# Reshaping a nanobody against a DNA methyltransferase

The starting design is a nanobody that rests all three of its binding loops, the CDRs, on a mostly helical target. That target is an adenine-specific, site-specific DNA-methyltransferase from Methanoculleus chikugoensis, possibly just one domain of it.

Target sequence: MVNIPIPLEWTNTQDRMVELVGSMLKLHKDLHSAKTDHEKSLIQRRIDATDKRIDQLVYRLYGLTDKEIGIVEGGTK

Starting nanobody: QVQLQESGGGLVQAGGSLRLSCKASGITLRLNPTTWYRQAPGKERELVALILTRGRTVTVDSVKGRFTISRDNVQNTVYLEMNNLKPEDTAVYYCNALDLLLFREYWGQGTQVTVSS

Folding the sequences together gives this model.
């Protein structure tokens, strides 16, 4: 089992990632427990927003350039 | 404990296709990015494709248009669909998952892909 080396910049990002992933776990629990369509819709929007933020940090972890990120996010499926 | 198990490799003629699978336990691939790497004899291990938590994907230029990474969240499995295979695709293919809470990589044991000319 091999650990990824932690660069200095990643240390500043780690707390944000832990917070975002923890929030995502809670949001999925809340979605499962939600009783109304209104509640489900609000929770789903927060899930979508949190997913996007996680991906932005992951792009930096893997060293993607702005061009590569643009291709992933915008151009093609 | 985390386990990743690759399968689907084998011997195929150039132009052929294979589908690799990476089944995970102990880590949820919906919430953690997954990559395929490959290592040919005498070469360094290189990234081939990445799938992100939203399901967005990255593929390297050498395989773009030929390889597709995908994920089945119900089966907790990531796939690599390989088409129009070339002898230079010959390598051991490894699945890798990154646990974003622990900042740990997990690797499978690898599956051999051999493309004959």
């Amino acid at each position: 089992m091999v650990n990824i080396p932690i660069p200095l910049e990643w240390t500043n990002t780690q707390d944000r990632m832990v917070e975002l992933v923890g929030s995502m776990l809670k949001l999925h629990k809340d979605l499962h427990s939600a009783k109304t369509d209104h509640e489900k819709s609000l929770i789903q929007r927060r899930i979508d927003a949190t997913d996007k933020r996680i991906d932005q940090l992951v792009y930096r972890l893997y060293g993607l350039t702005d061009k590569e990120i643009g291709i992933v996010e915008g151009g093609t499926k | 404990q985390v386990q990743l198990q690759e399968s689907g490799g084998g011997l195929v003629q150039a132009g052929g296709s294979l589908r690799l699978s990476c089944k995970a336990s102990g880590i949820t691939l919906r919430l953690n990015p997954t990559t395929w790497y490959r290592q040919a004899p005498g070469k360094e291990r290189e990234l081939v494709a990445l799938i992100l938590t939203r399901g967005r994907t990255v593929t390297v230029d050498s395989v773009k248009g030929r390889f597709t990474i995908s994920r089945d969240n119900v089966q907790n499995t990531v796939y690599l669909e390989m088409n129009n295979l070339k002898p230079e695709d010959t390598a051991v293919y490894y699945c890798n998952a990154l646990d974003l809470l622990l900042f740990r990589e997990y690797w499978g044991q690898g599956t051999q892909v051999t493309v004959s000319s």

Residues are numbered sequentially along each chain, with no antibody scheme. The nanobody's CDR2 meets the target's acidic Asp51, Asp55 and Glu73, while CDR3 lies across a largely nonpolar stretch that includes Trp10, Met17 and Val21. Between them, target Val58 and Tyr62 touch several loops.

All structures here are computed, as is every verdict on whether binding rises, falls or holds; nothing is measured. Each design is compared with the baseline, the best design up to that point. Changes are always in the nanobody.

## 1. What does methionine in place of Leu52 do?

Leu52, in CDR2, rests against target Asp55, Val58 and Tyr59. Predicted binding is essentially unchanged, and the baseline stays. Methionine touches the same three residues, so one flexible nonpolar side chain seems to stand in for another.

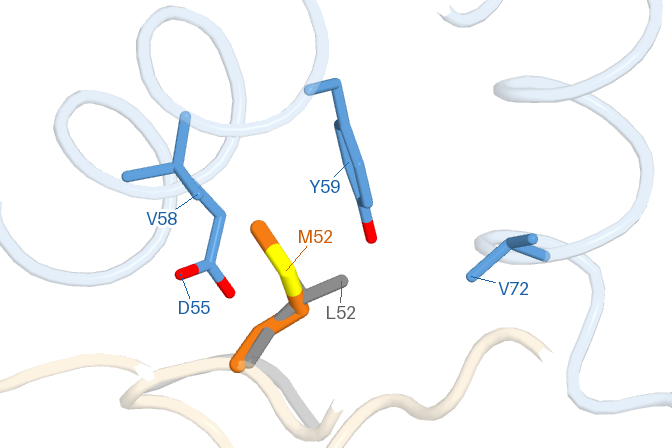
Methionine in place of Leu52 near target Asp55, Val58 and Tyr59, with the old side chain gray, the new one orange and target residues blue. Here and below, any dashes link polar atoms that lie close in one sampled model; the discussion ignores those that don't recur across predictions.

## 2. How does arginine in place of Thr53 fare?

Thr53, also in CDR2, hydrogen-bonds to target Asp51 and Asp55. Predicted binding is improved, making this the new baseline. Arginine forms a salt bridge with Asp51, leans on target Ile54 and keeps a backbone hydrogen bond to Asp55. The nanobody's Arg30 gives up its own bridge to Asp51, so position 53 may simply be a better place to supply that charge.

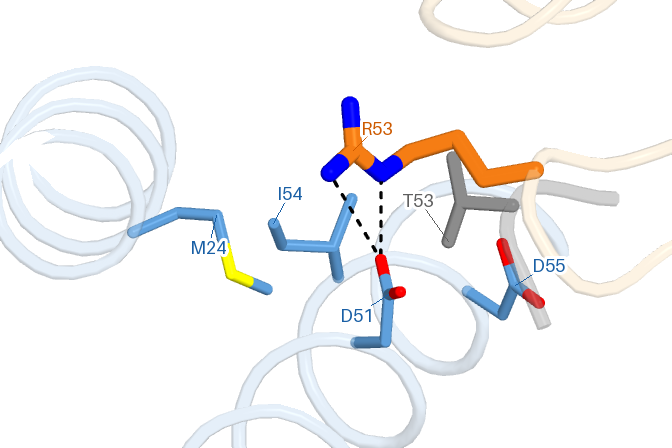
Arginine in place of Thr53, with target Asp51, Ile54 and Asp55.

## 3. What about lysine in place of Arg53 and tyrosine in place of Arg54?

Arg53 pairs with target Asp51, and Arg54 with target Asp55 and Glu73. The design is strongly disfavored by the calculation, which finds no reliable way to seat it. Removing both arginines probably undermines the hold on the acidic patch, though the two effects cannot be separated.

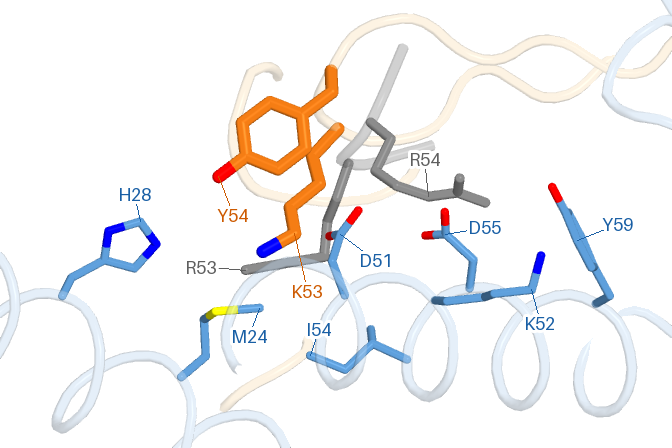
Lysine and tyrosine in place of Arg53 and Arg54, near target Asp51, Lys52 and Asp55.

## 4. What follows from threonine in place of Arg53 and leucine in place of Phe103?

Arg53 holds target Asp51, while Phe103 in CDR3 lies against target Trp10, Gln14 and Met17. This design is predicted to bind far worse, and its placement is uncertain. Because threonine restores the starting residue, leucine is the only difference from the starting design. Suspicion therefore falls on its shorter, branched side chain, which may fit this surface poorly.

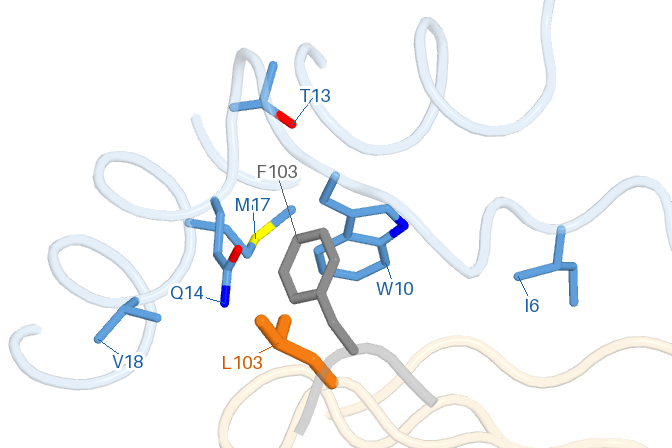
Leucine in place of Phe103, with target Trp10, Gln14 and Met17.

## 5. What happens with serine in place of Leu52 and methionine in place of Phe103?

Leu52 touches target Asp55, Val58 and Tyr59; Phe103 touches target Trp10, Gln14 and Met17. The pair is favored by the calculation, and both changes enter the baseline. Serine hydrogen-bonds to Asp55, and methionine keeps contact with Gln14 and Met17. The nanobody's Tyr37 and Asn96 now reach target Tyr62. The smaller serine may let the surfaces settle differently, but neither change can be credited alone.

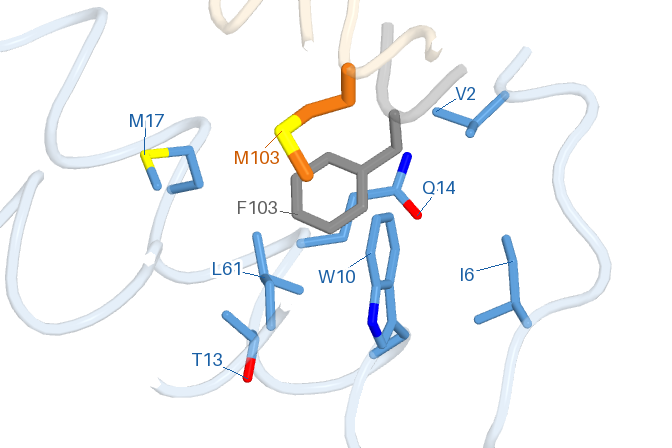
Methionine in place of Phe103, with target Trp10, Gln14, Met17 and Leu61.

## 6. What does methionine in place of Glu105 do?

Glu105, in CDR3, only grazes target Ile4 and Tyr62. The change is predicted to boost binding and is carried forward. Methionine settles against Tyr62, and elsewhere the nanobody's Asp61 gains a salt bridge with target Lys67. A nonpolar side chain probably suits these surroundings better than a charge with no partner.

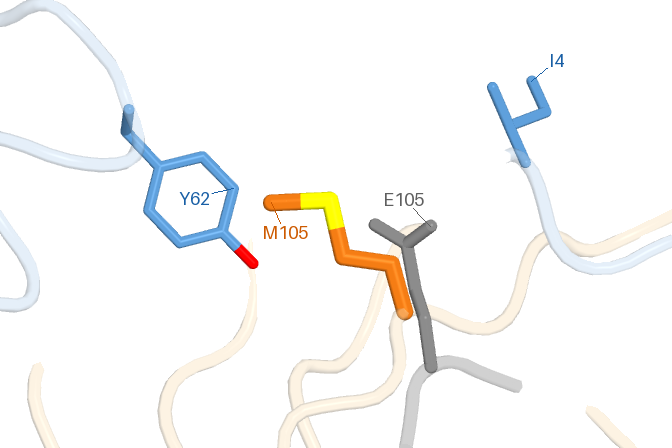
Methionine in place of Glu105, with target Ile4 and Tyr62.

## 7. How do asparagine in place of Thr35 and tyrosine in place of Ser52 fare?

Thr35, in CDR1, sits against target Tyr62, and Ser52 hydrogen-bonds to target Asp55. Predicted binding is sharply reduced, with no dependable model of the complex. Position 52 has accepted leucine, methionine and serine, but an aromatic ring may be too bulky. Asparagine could be equally responsible.

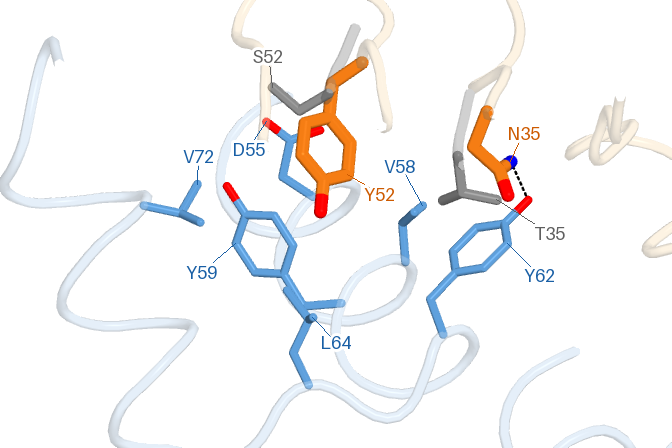
Asparagine and tyrosine in place of Thr35 and Ser52, near target Asp55, Tyr59 and Tyr62.

## 8. What about tryptophan in place of Pro33?

Pro33, in CDR1, contacts target Val58. The design is far inferior by the score and cannot be positioned with confidence. Tryptophan probably crowds a snug spot, and losing proline's rigidity may also alter the loop.

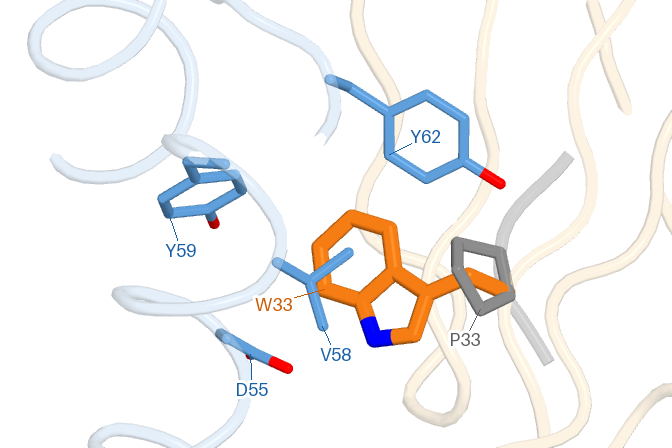
Tryptophan in place of Pro33, with target Asp55, Val58 and Tyr62.

## 9. What does glutamate in place of Asn96 do?

Asn96, at the base of CDR3, touches and hydrogen-bonds to target Tyr62. Predicted binding stays about level, so asparagine remains. Glutamate makes both contacts too, suggesting that either polar group can serve the tyrosine.

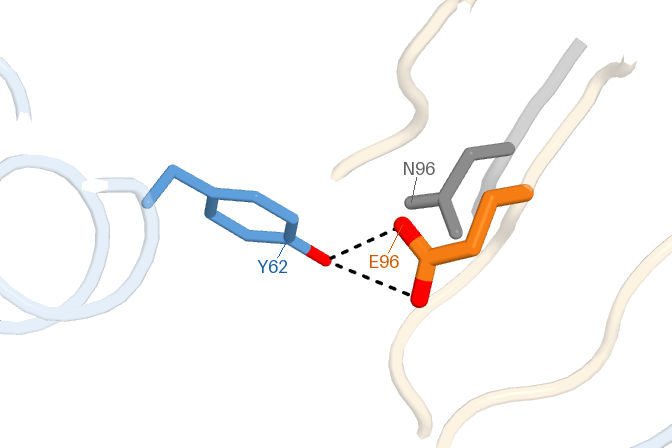
Glutamate in place of Asn96, with target Tyr62.

## 10. How does histidine in place of Arg53 fare?

Arg53 forms a salt bridge with target Asp51. The change is predicted to diminish binding greatly. Histidine hydrogen-bonds to Asp51 and touches target Ile54, but the bridge is gone, and the nanobody's Arg54 and Arg56 both release target Glu73. A shorter, mostly neutral side chain apparently anchors this loop less well.

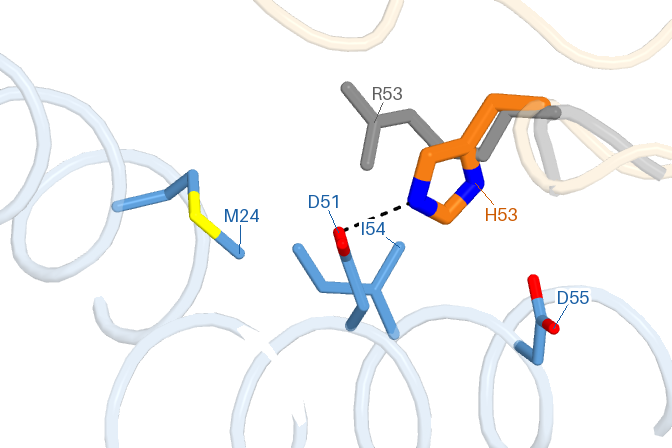
Histidine in place of Arg53, with target Asp51, Ile54 and Asp55.

## 11. What follows from valine in place of Thr35 and asparagine in place of Arg54?

Thr35 contacts target Tyr62, while Arg54 bridges to target Asp55 and Glu73. Predicted binding is reduced. Valine preserves the Tyr62 contact, but asparagine manages only a hydrogen bond to target Asp51. Although the nanobody's Arg56 picks up Asp55, losing Arg54's charge and reach is the likelier cost.

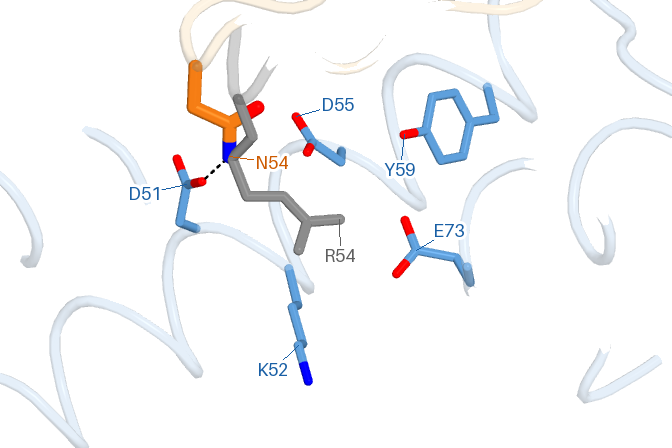
Asparagine in place of Arg54, with target Asp51, Asp55 and Glu73.

## 12. What happens with glutamine in place of Arg54 and valine in place of Tyr106?

Arg54 spans target Asp55 and Glu73; Tyr106, in CDR3, has no consistent partner on the target. The calculation strongly disfavors this design. Glutamine, like asparagine, only hydrogen-bonds to target Asp51, again suggesting that a neutral amide cannot replace arginine. Valine finds no partner either, though it might affect the loop's shape.

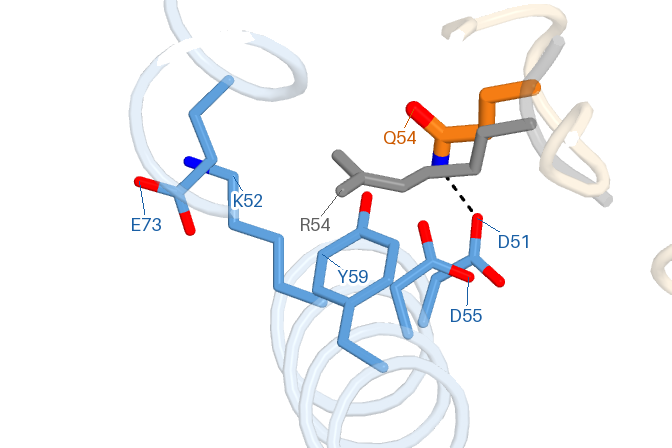
Glutamine in place of Arg54, with target Asp51, Asp55 and Glu73.

## 13. What about arginine in place of both Val58 and Met105?

The nanobody's Val58, in CDR2, nestles among target Leu64, Glu68, Ile71 and Val72, and Met105 lies on target Tyr62. The design is predicted to bind worse. Arg58 gains a salt bridge with Glu68 but loses Ile71, and Arg105 hardly reaches the target. The nanobody's Asn96 and Leu98 also stop packing against Tyr62. The new bridge seemingly cannot repay the lost packing.

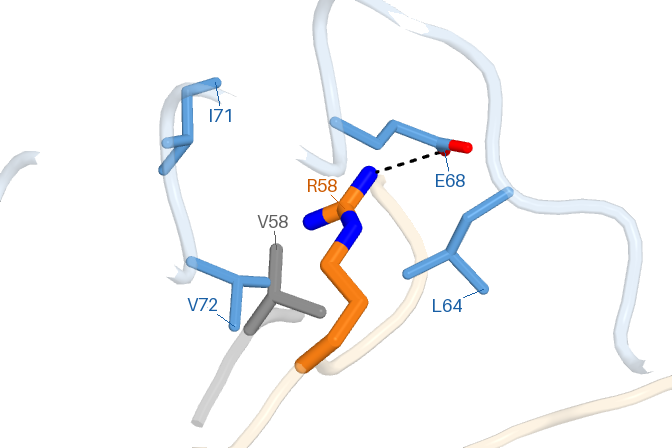
Arginine in place of the nanobody's Val58, with target Leu64, Glu68, Ile71 and Val72.

## 14. How do alanine in place of Leu50 and proline in place of Arg53 fare?

Leu50, in CDR2, lies against target Tyr59 and Tyr62, and Arg53 pairs with target Asp51. Predicted binding falls steeply, and no trustworthy arrangement emerges. Alanine may leave a cavity, while proline removes the charge and could distort the loop; either might suffice.

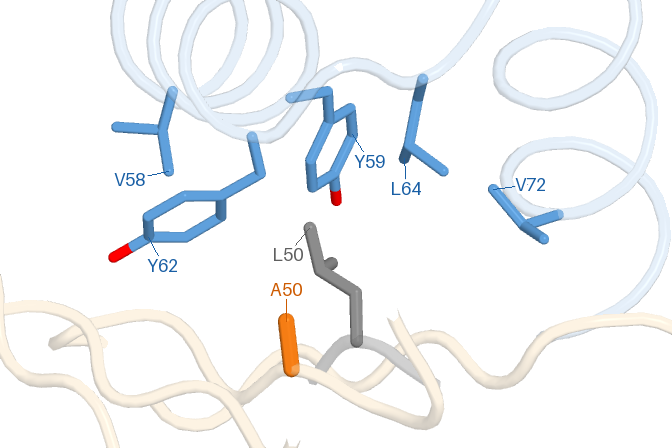
Alanine in place of Leu50, with target Tyr59, Tyr62 and Leu64.

## 15. What do valine in place of Leu50 and asparagine in place of Leu101 do?

Leu50 touches target Tyr59 and Tyr62, whereas Leu101 in CDR3 just brushes target Val21 and Leu25. By the score, the result is much inferior. Valine contacts Tyr59 and target Leu64 but misses Tyr62, and the nanobody's Arg54 loses its bridge to target Glu73. Asparagine stays marginal beside Val21. Weaker nonpolar packing at either position could be responsible.

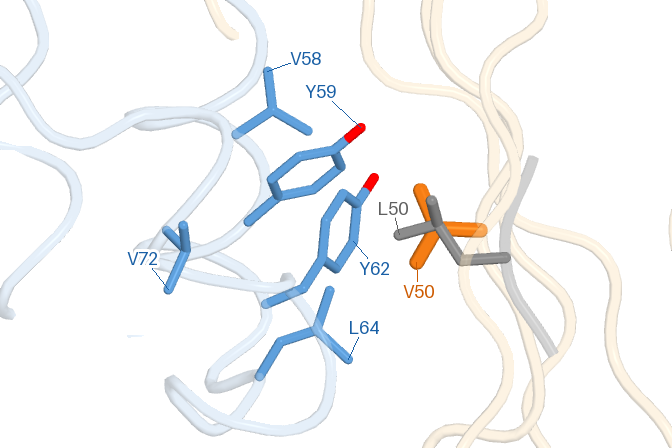
Valine in place of Leu50, with target Tyr59, Tyr62 and Leu64.

## 16. What follows from leucine in place of Val58 and isoleucine in place of Leu98?

The nanobody's Val58 contacts target Leu64, Glu68, Ile71 and Val72; Leu98, in CDR3, contacts target Tyr62. This design is predicted to bind better and becomes the baseline. Leucine keeps all of valine's partners, and isoleucine adds target Trp10 and Leu61, though the nanobody's Met105 leaves Tyr62. Fuller nonpolar packing is the likely reason, with each change's share unknown.

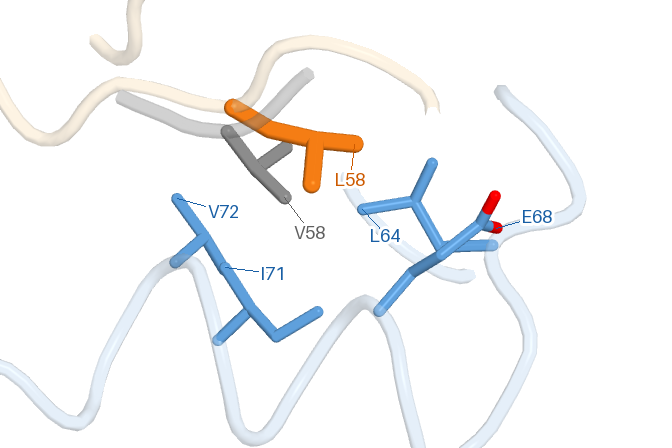
Leucine in place of the nanobody's Val58, with target Leu64, Glu68, Ile71 and Val72.

## 17. What happens with isoleucine in place of Arg56 and arginine in place of Leu58?

Arg56, in CDR2, touches target Val72 and hydrogen-bonds to the backbone of Glu73. Leu58 occupies the neighboring patch around target Leu64 and Ile71. The pair is predicted to diminish binding. Isoleucine makes only faint contact, and Arg58 leaves the patch for target Ile69 and the Glu68 backbone. Both designs with Arg58 fall behind, hinting that the site prefers a nonpolar residue, although each carries a second change.

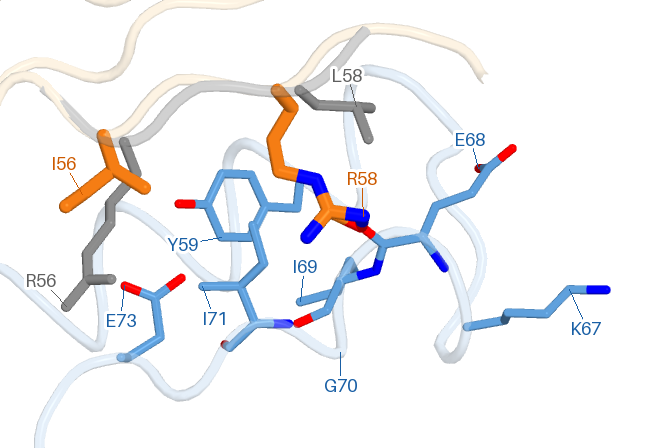
Isoleucine and arginine in place of Arg56 and Leu58, near target Glu68, Ile69 and Glu73.

## 18. What does isoleucine in place of Leu100 do?

Leu100, in CDR3, rests on target Met17 and Val58. Predicted binding is about the same, and leucine stays. Isoleucine keeps Met17 and trades Val58 for target Val21, apparently an even exchange.

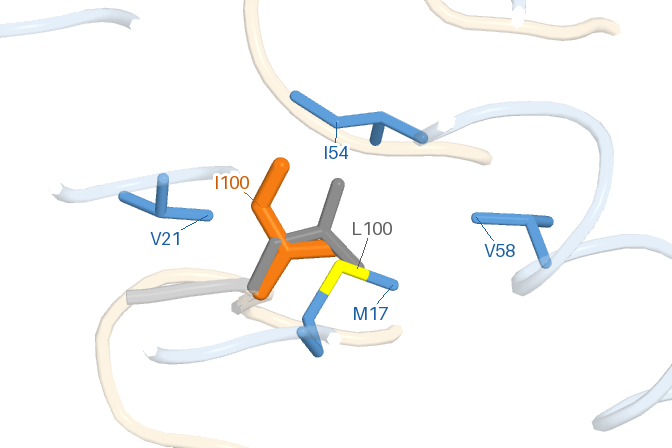
Isoleucine in place of Leu100, with target Met17, Val21 and Val58.

## 19. How does phenylalanine in place of Leu50 fare?

Leu50 sits against target Tyr59 and Tyr62. The calculation disfavors the change. Phenylalanine adds contacts with target Val58 and Val72, but the nanobody's Ser52 loses its hydrogen bond to target Asp55, and Arg54 no longer packs against target Lys52 or Asp55. The larger ring may push the rest of CDR2 out of position.

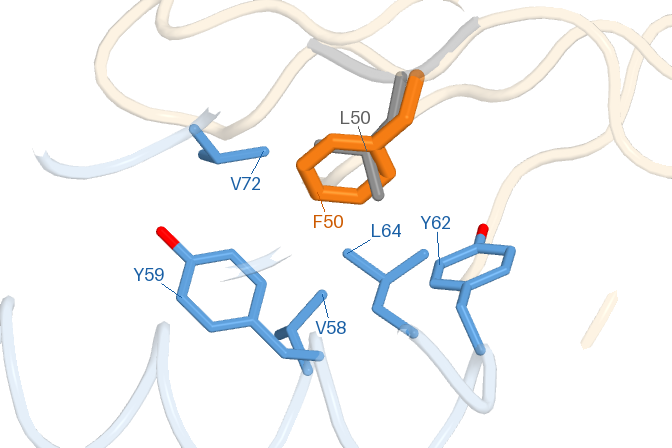
Phenylalanine in place of Leu50, with target Val58, Tyr59, Tyr62 and Val72.

## The best design and what the target wants

Design 16 is the best overall, with a confidently modelled interface and far better predicted binding than the start. It carries Ser52, Arg53, Leu58, Ile98, Met103 and Met105.

Final nanobody: QVQLQESGGGLVQAGGSLRLSCKASGITLRLNPTTWYRQAPGKERELVALISRRGRTLTVDSVKGRFTISRDNVQNTVYLEMNNLKPEDTAVYYCNAIDLLLMRMYWGQGTQVTVSS

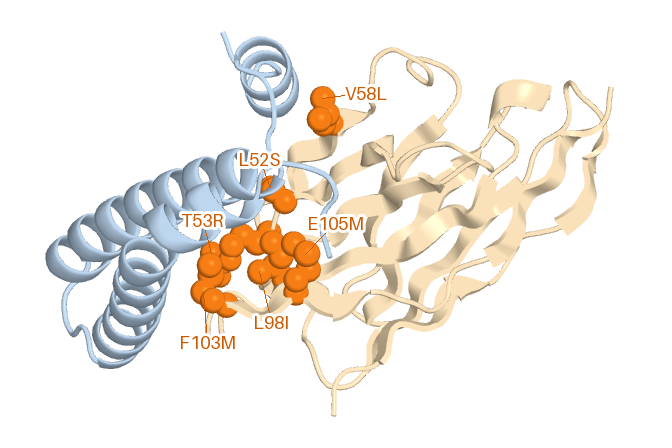
The final complex, with the target pale blue, the nanobody pale orange and side chains that differ from the start as orange spheres.

At the target's acidic Asp51, Asp55 and Glu73, the predictions favor arginines at nanobody positions 53 and 54, supported by a small hydrogen-bonding Ser52 and by Arg56 at the Glu73 backbone.

Around target Tyr62, they favor a close fit from the nanobody's Pro33, Thr35, Tyr37, Leu50 and Ile98, with a polar partner at 96. Elsewhere they favor medium-sized nonpolar side chains: Leu58 against target Leu64, Ile71 and Val72, leucine or isoleucine at 100 against target Met17, and methionines at 103 and 105 near target Trp10.

The predictions argue against removing either anchoring arginine, adding bulk at nanobody position 33 or 50, and placing charge at 105. Designs that shrink Leu50 or carry Tyr52, Arg58 or Leu103 also fare poorly, though each has a second change. An extra contact appears to help only when the existing anchors keep their hold.